# Side-chain recognition in a minibinder for PCC8801_0196

On the putative regulatory protein PCC8801_0196 from *Rippkaea orientalis*, the binder covered an exposed strand edge and its flanking helices, a largely hydrophobic surface with charged residues at the rim. All structures were generated by computer, and the effects on binding were predicted from them rather than measured.

Target sequence: MESIQLINIGFGNIVSANRVIAIVSPESAPIKRIITDARDRGQLVDATYGRRTRAVIITDSSHVVLSAIQPETVAHRFVVSKEAHANSN

Starting binder, 69 residues: SFYVYEVFGGLREEAKTDPAARARLEEMIGALERFIALLKRWDKRDGGKEQELKELIANLERQLAVVKQ

Backbone model:
């Protein structure tokens, strides 16, 4: 049975760690294009609650999730979650 | 800022001893490959002029190679 890790991406929203393929900042044109493309496909999940988008989370289902938490912070939660899981064994 | 290695790290470790995690890892690698392929199609459509897109693709390919090791 595979482990399922849940990562907090702000405001009580969560994603399954094993569905995320990349976390990136929204600063560059190609990333903004990814956001627009996901919105046009109906696969954009806006979890910013009106605040400035700081992280763009790419998933295995082609959904794109926007978070107001910095990409470094979200990525760190993958590392911290992994270490906590390992320590519990 | 591009975080691929970090998001795959836990699954890669589980995959060493768990066949279900290994199968899931292969699915996630496939998803990353398809995402890169989409970006390459955009790059070709743009005539190769978007430097930021080329750098994004190159970064993702480097991290994909590390994840597949």
């Amino acid at each position: 049975m595979e482990s399922i890790q849940l990562i907090n991406i702000g405001f009580g929203n969560i994603v399954s760690a094993n569905r995320v393929i990349a976390i990136v900042s929204p600063e560059s044109a190609p990333i903004k294009r990814i956001i627009t493309d996901a919105r046009d496909r109906g696969q954009l999940v806006d979890a910013t609650y009106g605040r400035r988008t700081r992280a763009v989370i790419i998933t295995d289902s082609s959904h794109v999730v926007l978070s107001a938490i910095q990409p470094e912070t979200v990525a760190h939660r993958f590392v911290v979650s992994k270490e906590a899981h390992a320590n519990s064994n | 800022s591009f975080y691929v290695y970090e998001v795959f790290g836990g699954l890669r470790e589980e995959a060493k001893t768990d066949p279900a995690a290994r199968a899931r890892l292969e699915e996630m690698i496939g998803a990353l490959e398809r995402f890169i392929a989409l970006l390459k199609r955009w790059d070709k459509r743009d005539g190769g002029k978007e430097q930021e897109l080329k750098e994004l693709i190159a970064n993702l390919e480097r991290q994909l190679a590390v994840v597949k090791q």

The binder's N-terminal loop lay along the target strand, followed by three helices. Each candidate was made from, and compared with, the template, meaning the best design up to that point. Residues belong to the binder unless assigned to the target.

## R24→Q

With R24→Q in helix 2, the candidate was predicted to bind far more weakly. Arginine had formed a salt bridge with target D60 and a hydrogen bond to the backbone of target N18. The glutamine variant could not be placed reliably, suggesting that the positive charge helped anchor this helix.

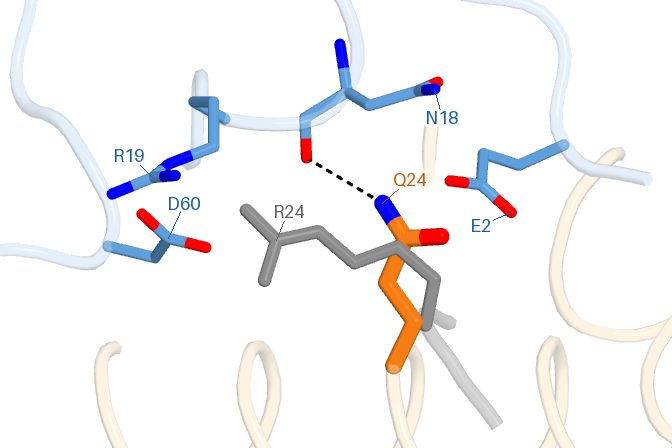
R24→Q near target E2, N18, R19 and D60, with the old side chain gray, the new one orange and target residues blue. Dashes in these pictures mark polar contacts in a single prediction; the text follows the consensus of the predictions, so the two can differ.

## A23→E and R45→E

The helix 2 mutations A23→E and R45→E gave tighter predicted binding. Position 23 had no lasting contact in either form. R45 had faced the like charge of target R33, which glutamate only grazed. Relief of that repulsion is a plausible cause, although the mutations were not tested separately. Both entered the template.

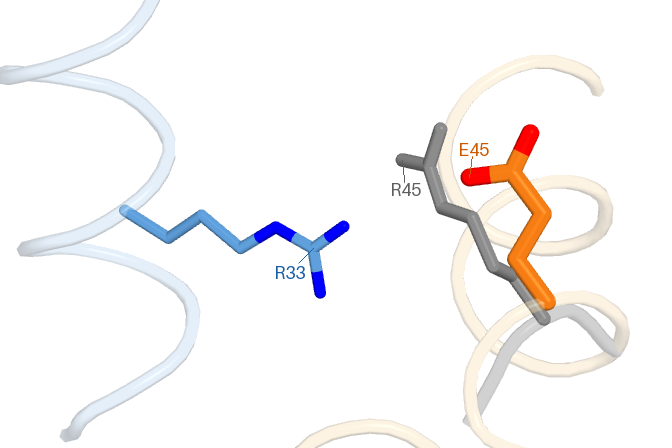
R45→E beside target R33.

## F35→I and W42→D

A candidate carrying F35→I and W42→D in helix 2 was predicted to bind more weakly. Isoleucine retained phenylalanine's contacts with target I34 and I58 but missed target I21. Aspartate lost all of tryptophan's packing against target R33, I34 and D37, and the binder shifted. The smaller side chains probably buried too little surface.

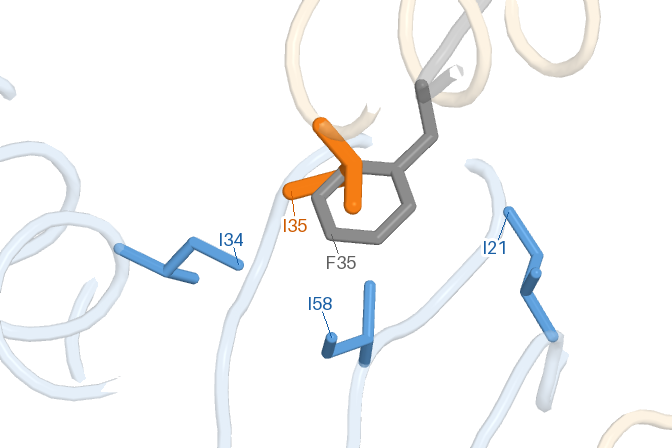
F35→I with target I21, I34 and I58.

## E6→D and D18→S

Predicted binding was essentially unchanged by E6→D in helix 1 and D18→S in the following loop. The shorter acid no longer reached target V79, while serine gained a hydrogen bond to target E2. The binder also shifted, losing backbone bonds along the strand. Gains and losses may have cancelled, and the template was retained.

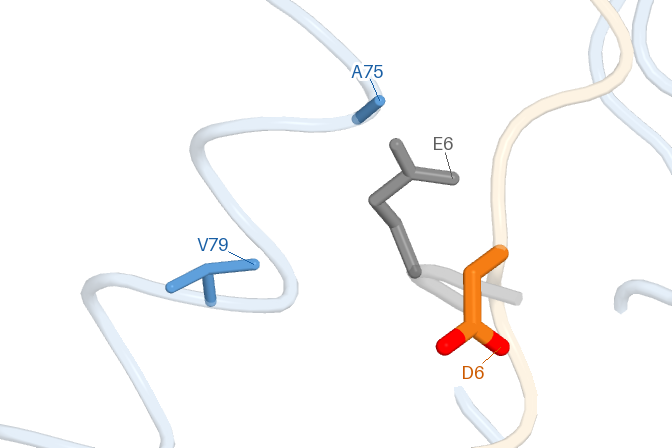
E6→D with target A75 and V79.

## G10→Q and L39→N

Together, G10→Q in helix 1 and L39→N in helix 2 weakened predicted binding. Glutamine added a hydrogen bond to target S81, but asparagine scarcely reached target I34, against which leucine had rested. The strand pairing also rearranged. The new polar bond apparently could not repay these changes.

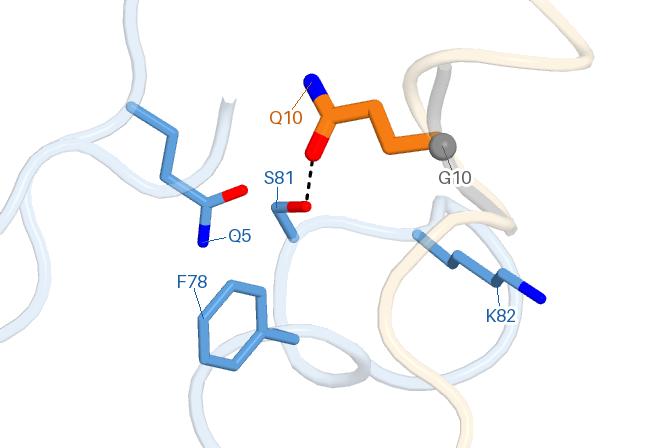
G10→Q among target Q5, F78, S81 and K82.

## S1→L and V4→W

With S1→L and V4→W in the N-terminal loop, the binder was expected to bind much more weakly. Leucine lay against target A22 and V24, without serine's backbone bond to target S25, and tryptophan lost valine's packing on target A22. F2 replaced Y3 as the backbone partner of target I23, suggesting that the added bulk pushed the loop out of register.

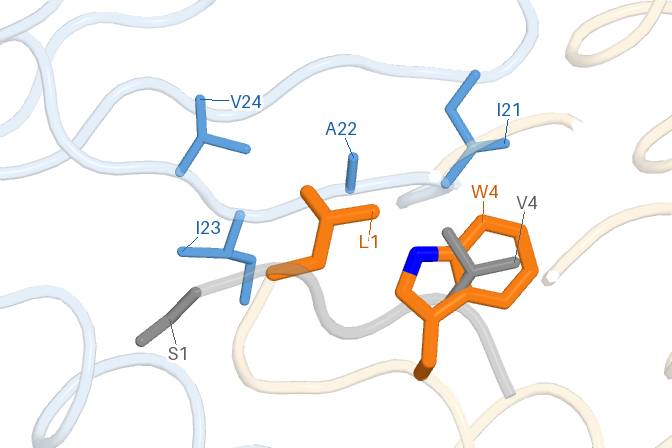
S1→L and V4→W with target I21, A22, I23 and V24, the old binder overlaid on the new pose.

## E52→H

The single mutation E52→H in helix 3 made predicted binding far weaker. Histidine still touched target P30 but lost glutamate's hydrogen bond to the backbone of target A29, and the backbone bonds of S1 and Y3 also disappeared. Target A29 begins a helix, where exposed amide groups probably favor a carboxylate.

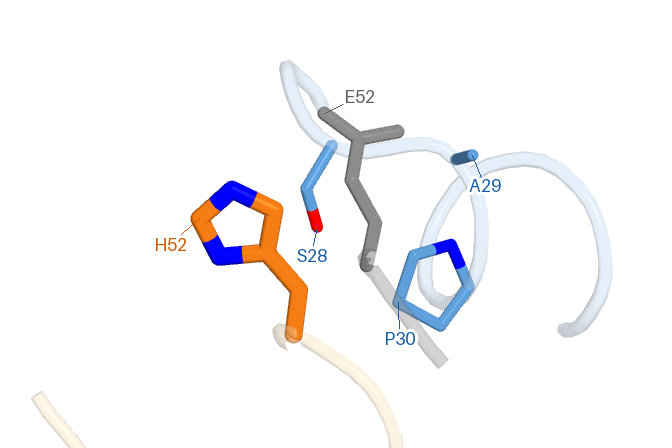
E52→H beside target S28, A29 and P30.

## F2→V

The F2→V candidate was predicted to bind more tightly and became the template. Both loop residues rested on target V24, so the contacts do not explain the gain. Valine's preference for an extended backbone may have suited the strand pairing.

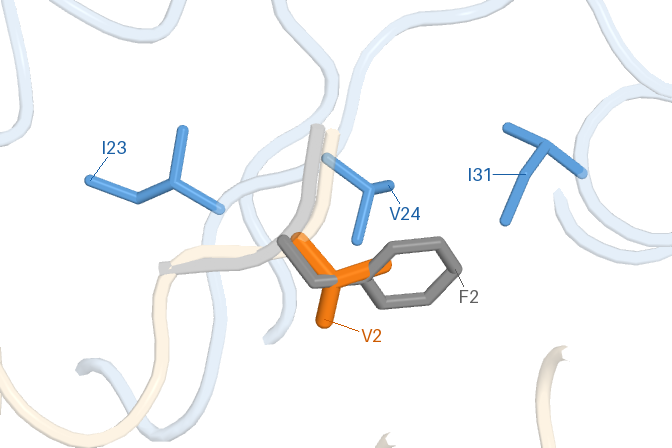
F2→V with target I23, V24 and I31.

## L32→F and L56→D

Much weaker binding was predicted for L32→F in helix 2 with L56→D in helix 3. L32 had contacted target I21, and L56 had covered target P30 and I31. No dependable arrangement emerged afterward. Crowding by the ring, a charge on a nonpolar patch, or both could have been responsible.

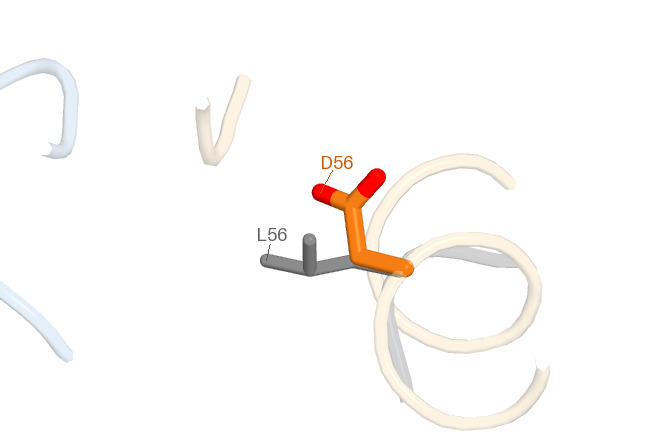
L56→D, with the old binder overlaid on the new pose and no target residue near enough to draw.

## R24→K and M28→N

Combining R24→K and M28→N in helix 2 produced a candidate predicted to bind more tightly. Lysine kept the salt bridge to target D60. Asparagine gave up much of methionine's broad packing but still touched target I21, and it took over arginine's hydrogen bond to the backbone of target N18. D18 also engaged target M1 and E2. This division of polar roles may explain the gain, and both mutations were carried forward.

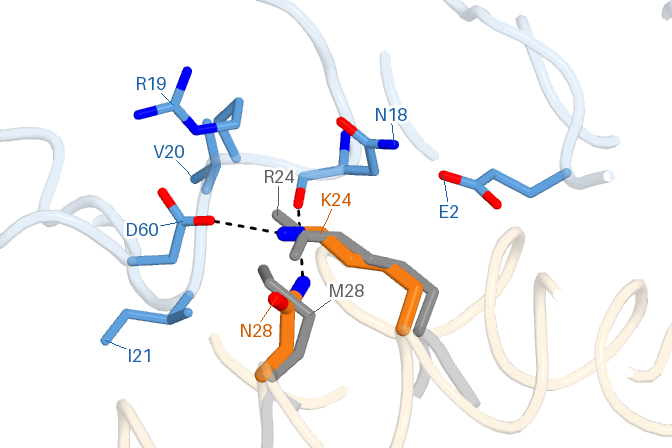
R24→K and M28→N among target E2, N18, R19, V20, I21 and D60.

## V7→I and W42→R

V7→I in helix 1, paired with W42→R, led to weaker predicted binding. Isoleucine kept valine's hydrophobic contacts and added target A75. Arginine formed a salt bridge with target D37, but left target I34 and approached the positive target residues R33 and R41. Lost packing and repulsion may have outweighed the new bridge.

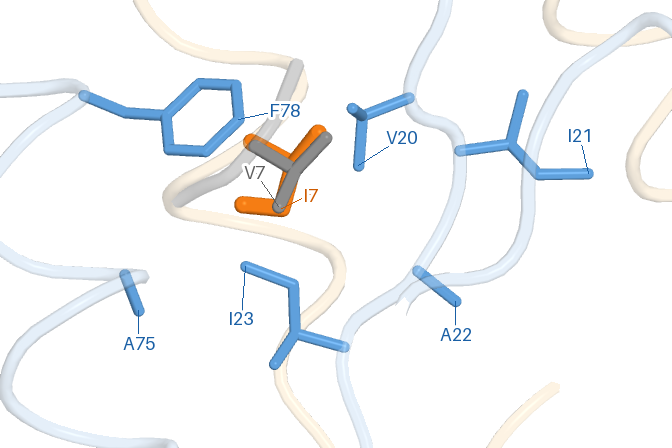
V7→I among target V20, I21, A22, I23, A75 and F78.

## V4→I and W42→L

The candidate with V4→I and W42→L was predicted to bind far more weakly. Isoleucine only brushed target A22, where valine had packed, and leucine retained target R33 alone among tryptophan's partners. Both replacements were hydrophobic, so shape seemed to matter at one or both sites.

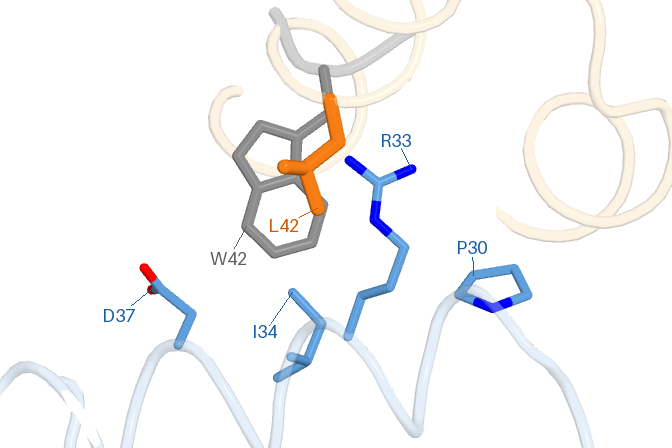
W42→L with target P30, R33, I34 and D37.

## G30→A and A37→D

With G30→A and A37→D, the candidate was predicted to bind about as tightly as the template, which stayed in place. Neither helix 2 position contacted the target steadily before or after, which probably explains the tolerance.

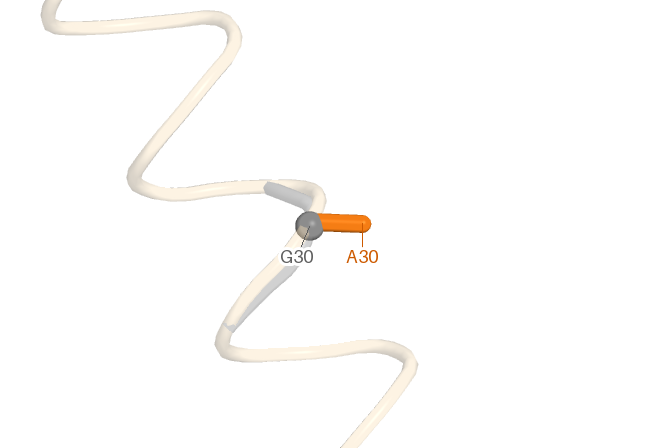
G30→A, with no target residue within drawing range.

## S1→T and V2→L

Binding was predicted to weaken with S1→T and V2→L. Threonine preserved the bonds to target S25, and leucine still lay on target V24, so the local contacts offer little explanation. Elsewhere, Y3 lost its packing on target I23, and D18 released target M1.

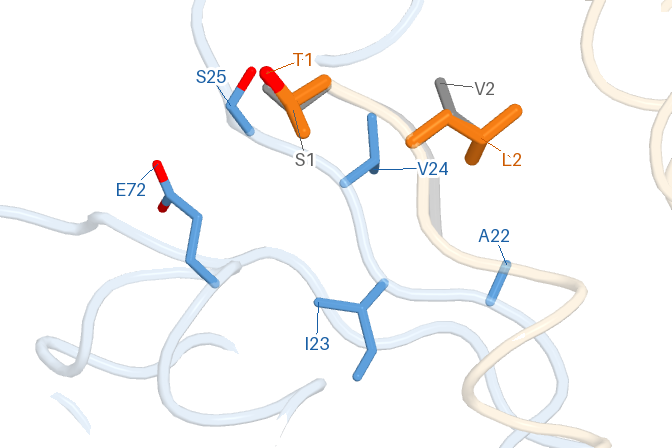
S1→T and V2→L with target A22, I23, V24, S25 and E72.

## F8→W and E14→S

In helix 1, F8→W and E14→S yielded a candidate expected to bind more weakly. Tryptophan kept the contact with target I21 and added a hydrogen bond to its backbone, but V7 lost touch with that residue. Serine lacked glutamate's bond to the backbone of target S3, which may have loosened the hold on the target's N-terminus.

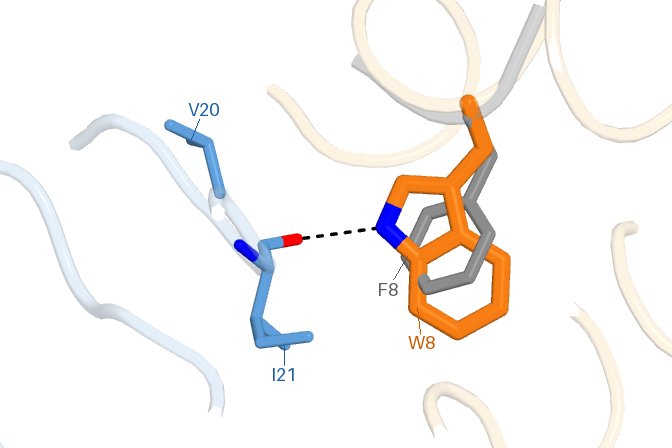
F8→W beside target V20 and I21.

## E6→V and G10→N

E6→V and G10→N greatly weakened predicted binding. Valine lost glutamate's contact with target V79, while asparagine engaged target K82 and E83. Y3 replaced S1 opposite target S25, so a slipped strand register was a likely contributor.

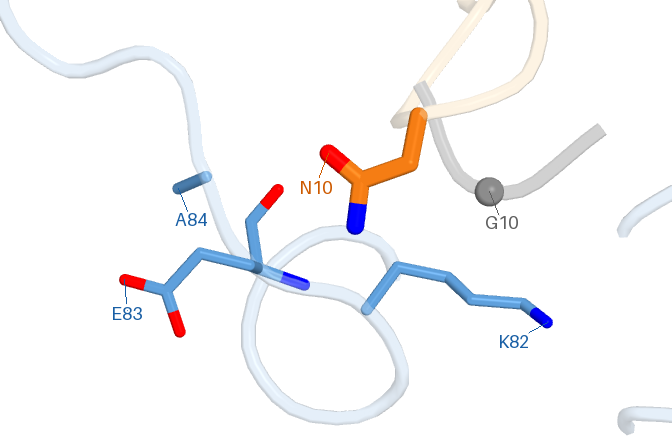
G10→N with target K82, E83 and A84.

## V7→D and N28→Y

The binder bearing V7→D and N28→Y was predicted to bind much more weakly. V7 had nestled among target V20, I21, I23 and F78, and N28 had bonded to the backbone of target N18. The candidate had no reliable placement, perhaps because charge suited the first site poorly or bulk the second.

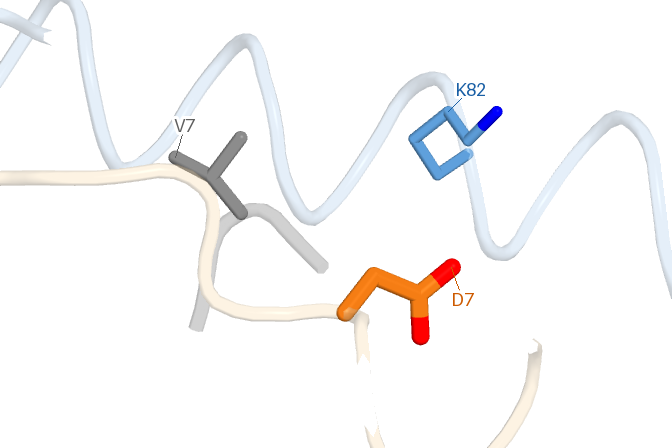
V7→D with target K82, the old binder overlaid on the new pose.

## K24→R and N28→R

K24→R with N28→R gave weaker predicted binding. R28 bonded to the backbone of target N18 and V20, but R24 lacked lysine's salt bridge to target D60. Arginine had made that bridge in the starting binder, so the neighboring arginines may have crowded or repelled each other.

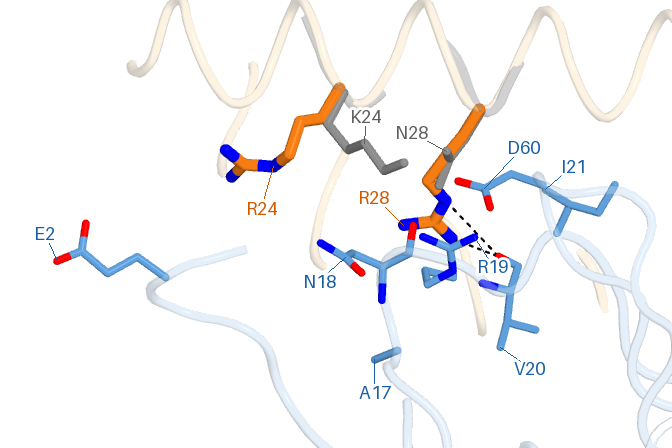
K24→R and N28→R among target E2, A17, N18, R19, V20, I21 and D60.

## The resulting design

The best design carried F2→V, A23→E, R24→K, M28→N and R45→E, and was predicted to bind far more tightly than the starting binder. Its interface was modelled with confidence and included a salt bridge from E45 to target R33.

Final sequence: SVYVYEVFGGLREEAKTDPAAREKLEENIGALERFIALLKRWDKEDGGKEQELKELIANLERQLAVVKQ

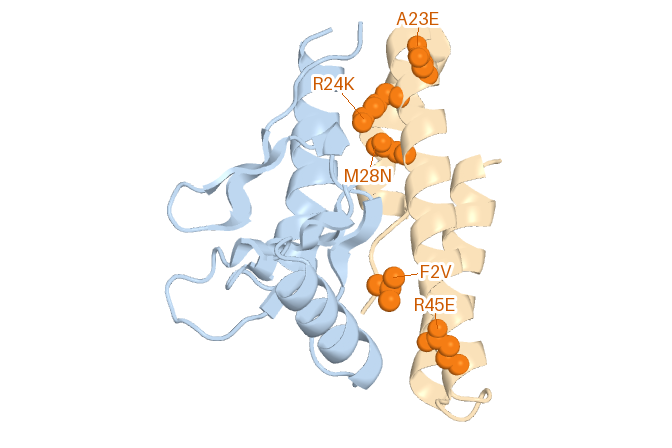
The whole complex, with the target pale blue, the binder pale orange and side chains that differ from the start as orange spheres.

## What the target asks of a binder

The predictions favor an N-terminal segment held in register, with S1 paired to target S25, Y3 paired to target I23, and compact valines at positions 2 and 4. They also favor a close hydrophobic fit: V7, F8 and L32 around target I21, F35, L39 and W42 over target I34, and L53 and L56 on target P30. Every candidate lacking W42 was predicted to bind more weakly, though each carried a second mutation.

At the rim, the preferred arrangement places lysine at position 24 against target D60, asparagine at 28 against the backbone of target N18, acids at 45 and 46 beside target R33, and glutamate at 52 by the backbone of target A29. The predictions argue against bulkier residues in the N-terminal loop, polar or charged groups on the hydrophobic patches, and positive charge near target R33. An added hydrogen bond seldom appeared to compensate for disturbed strand pairing.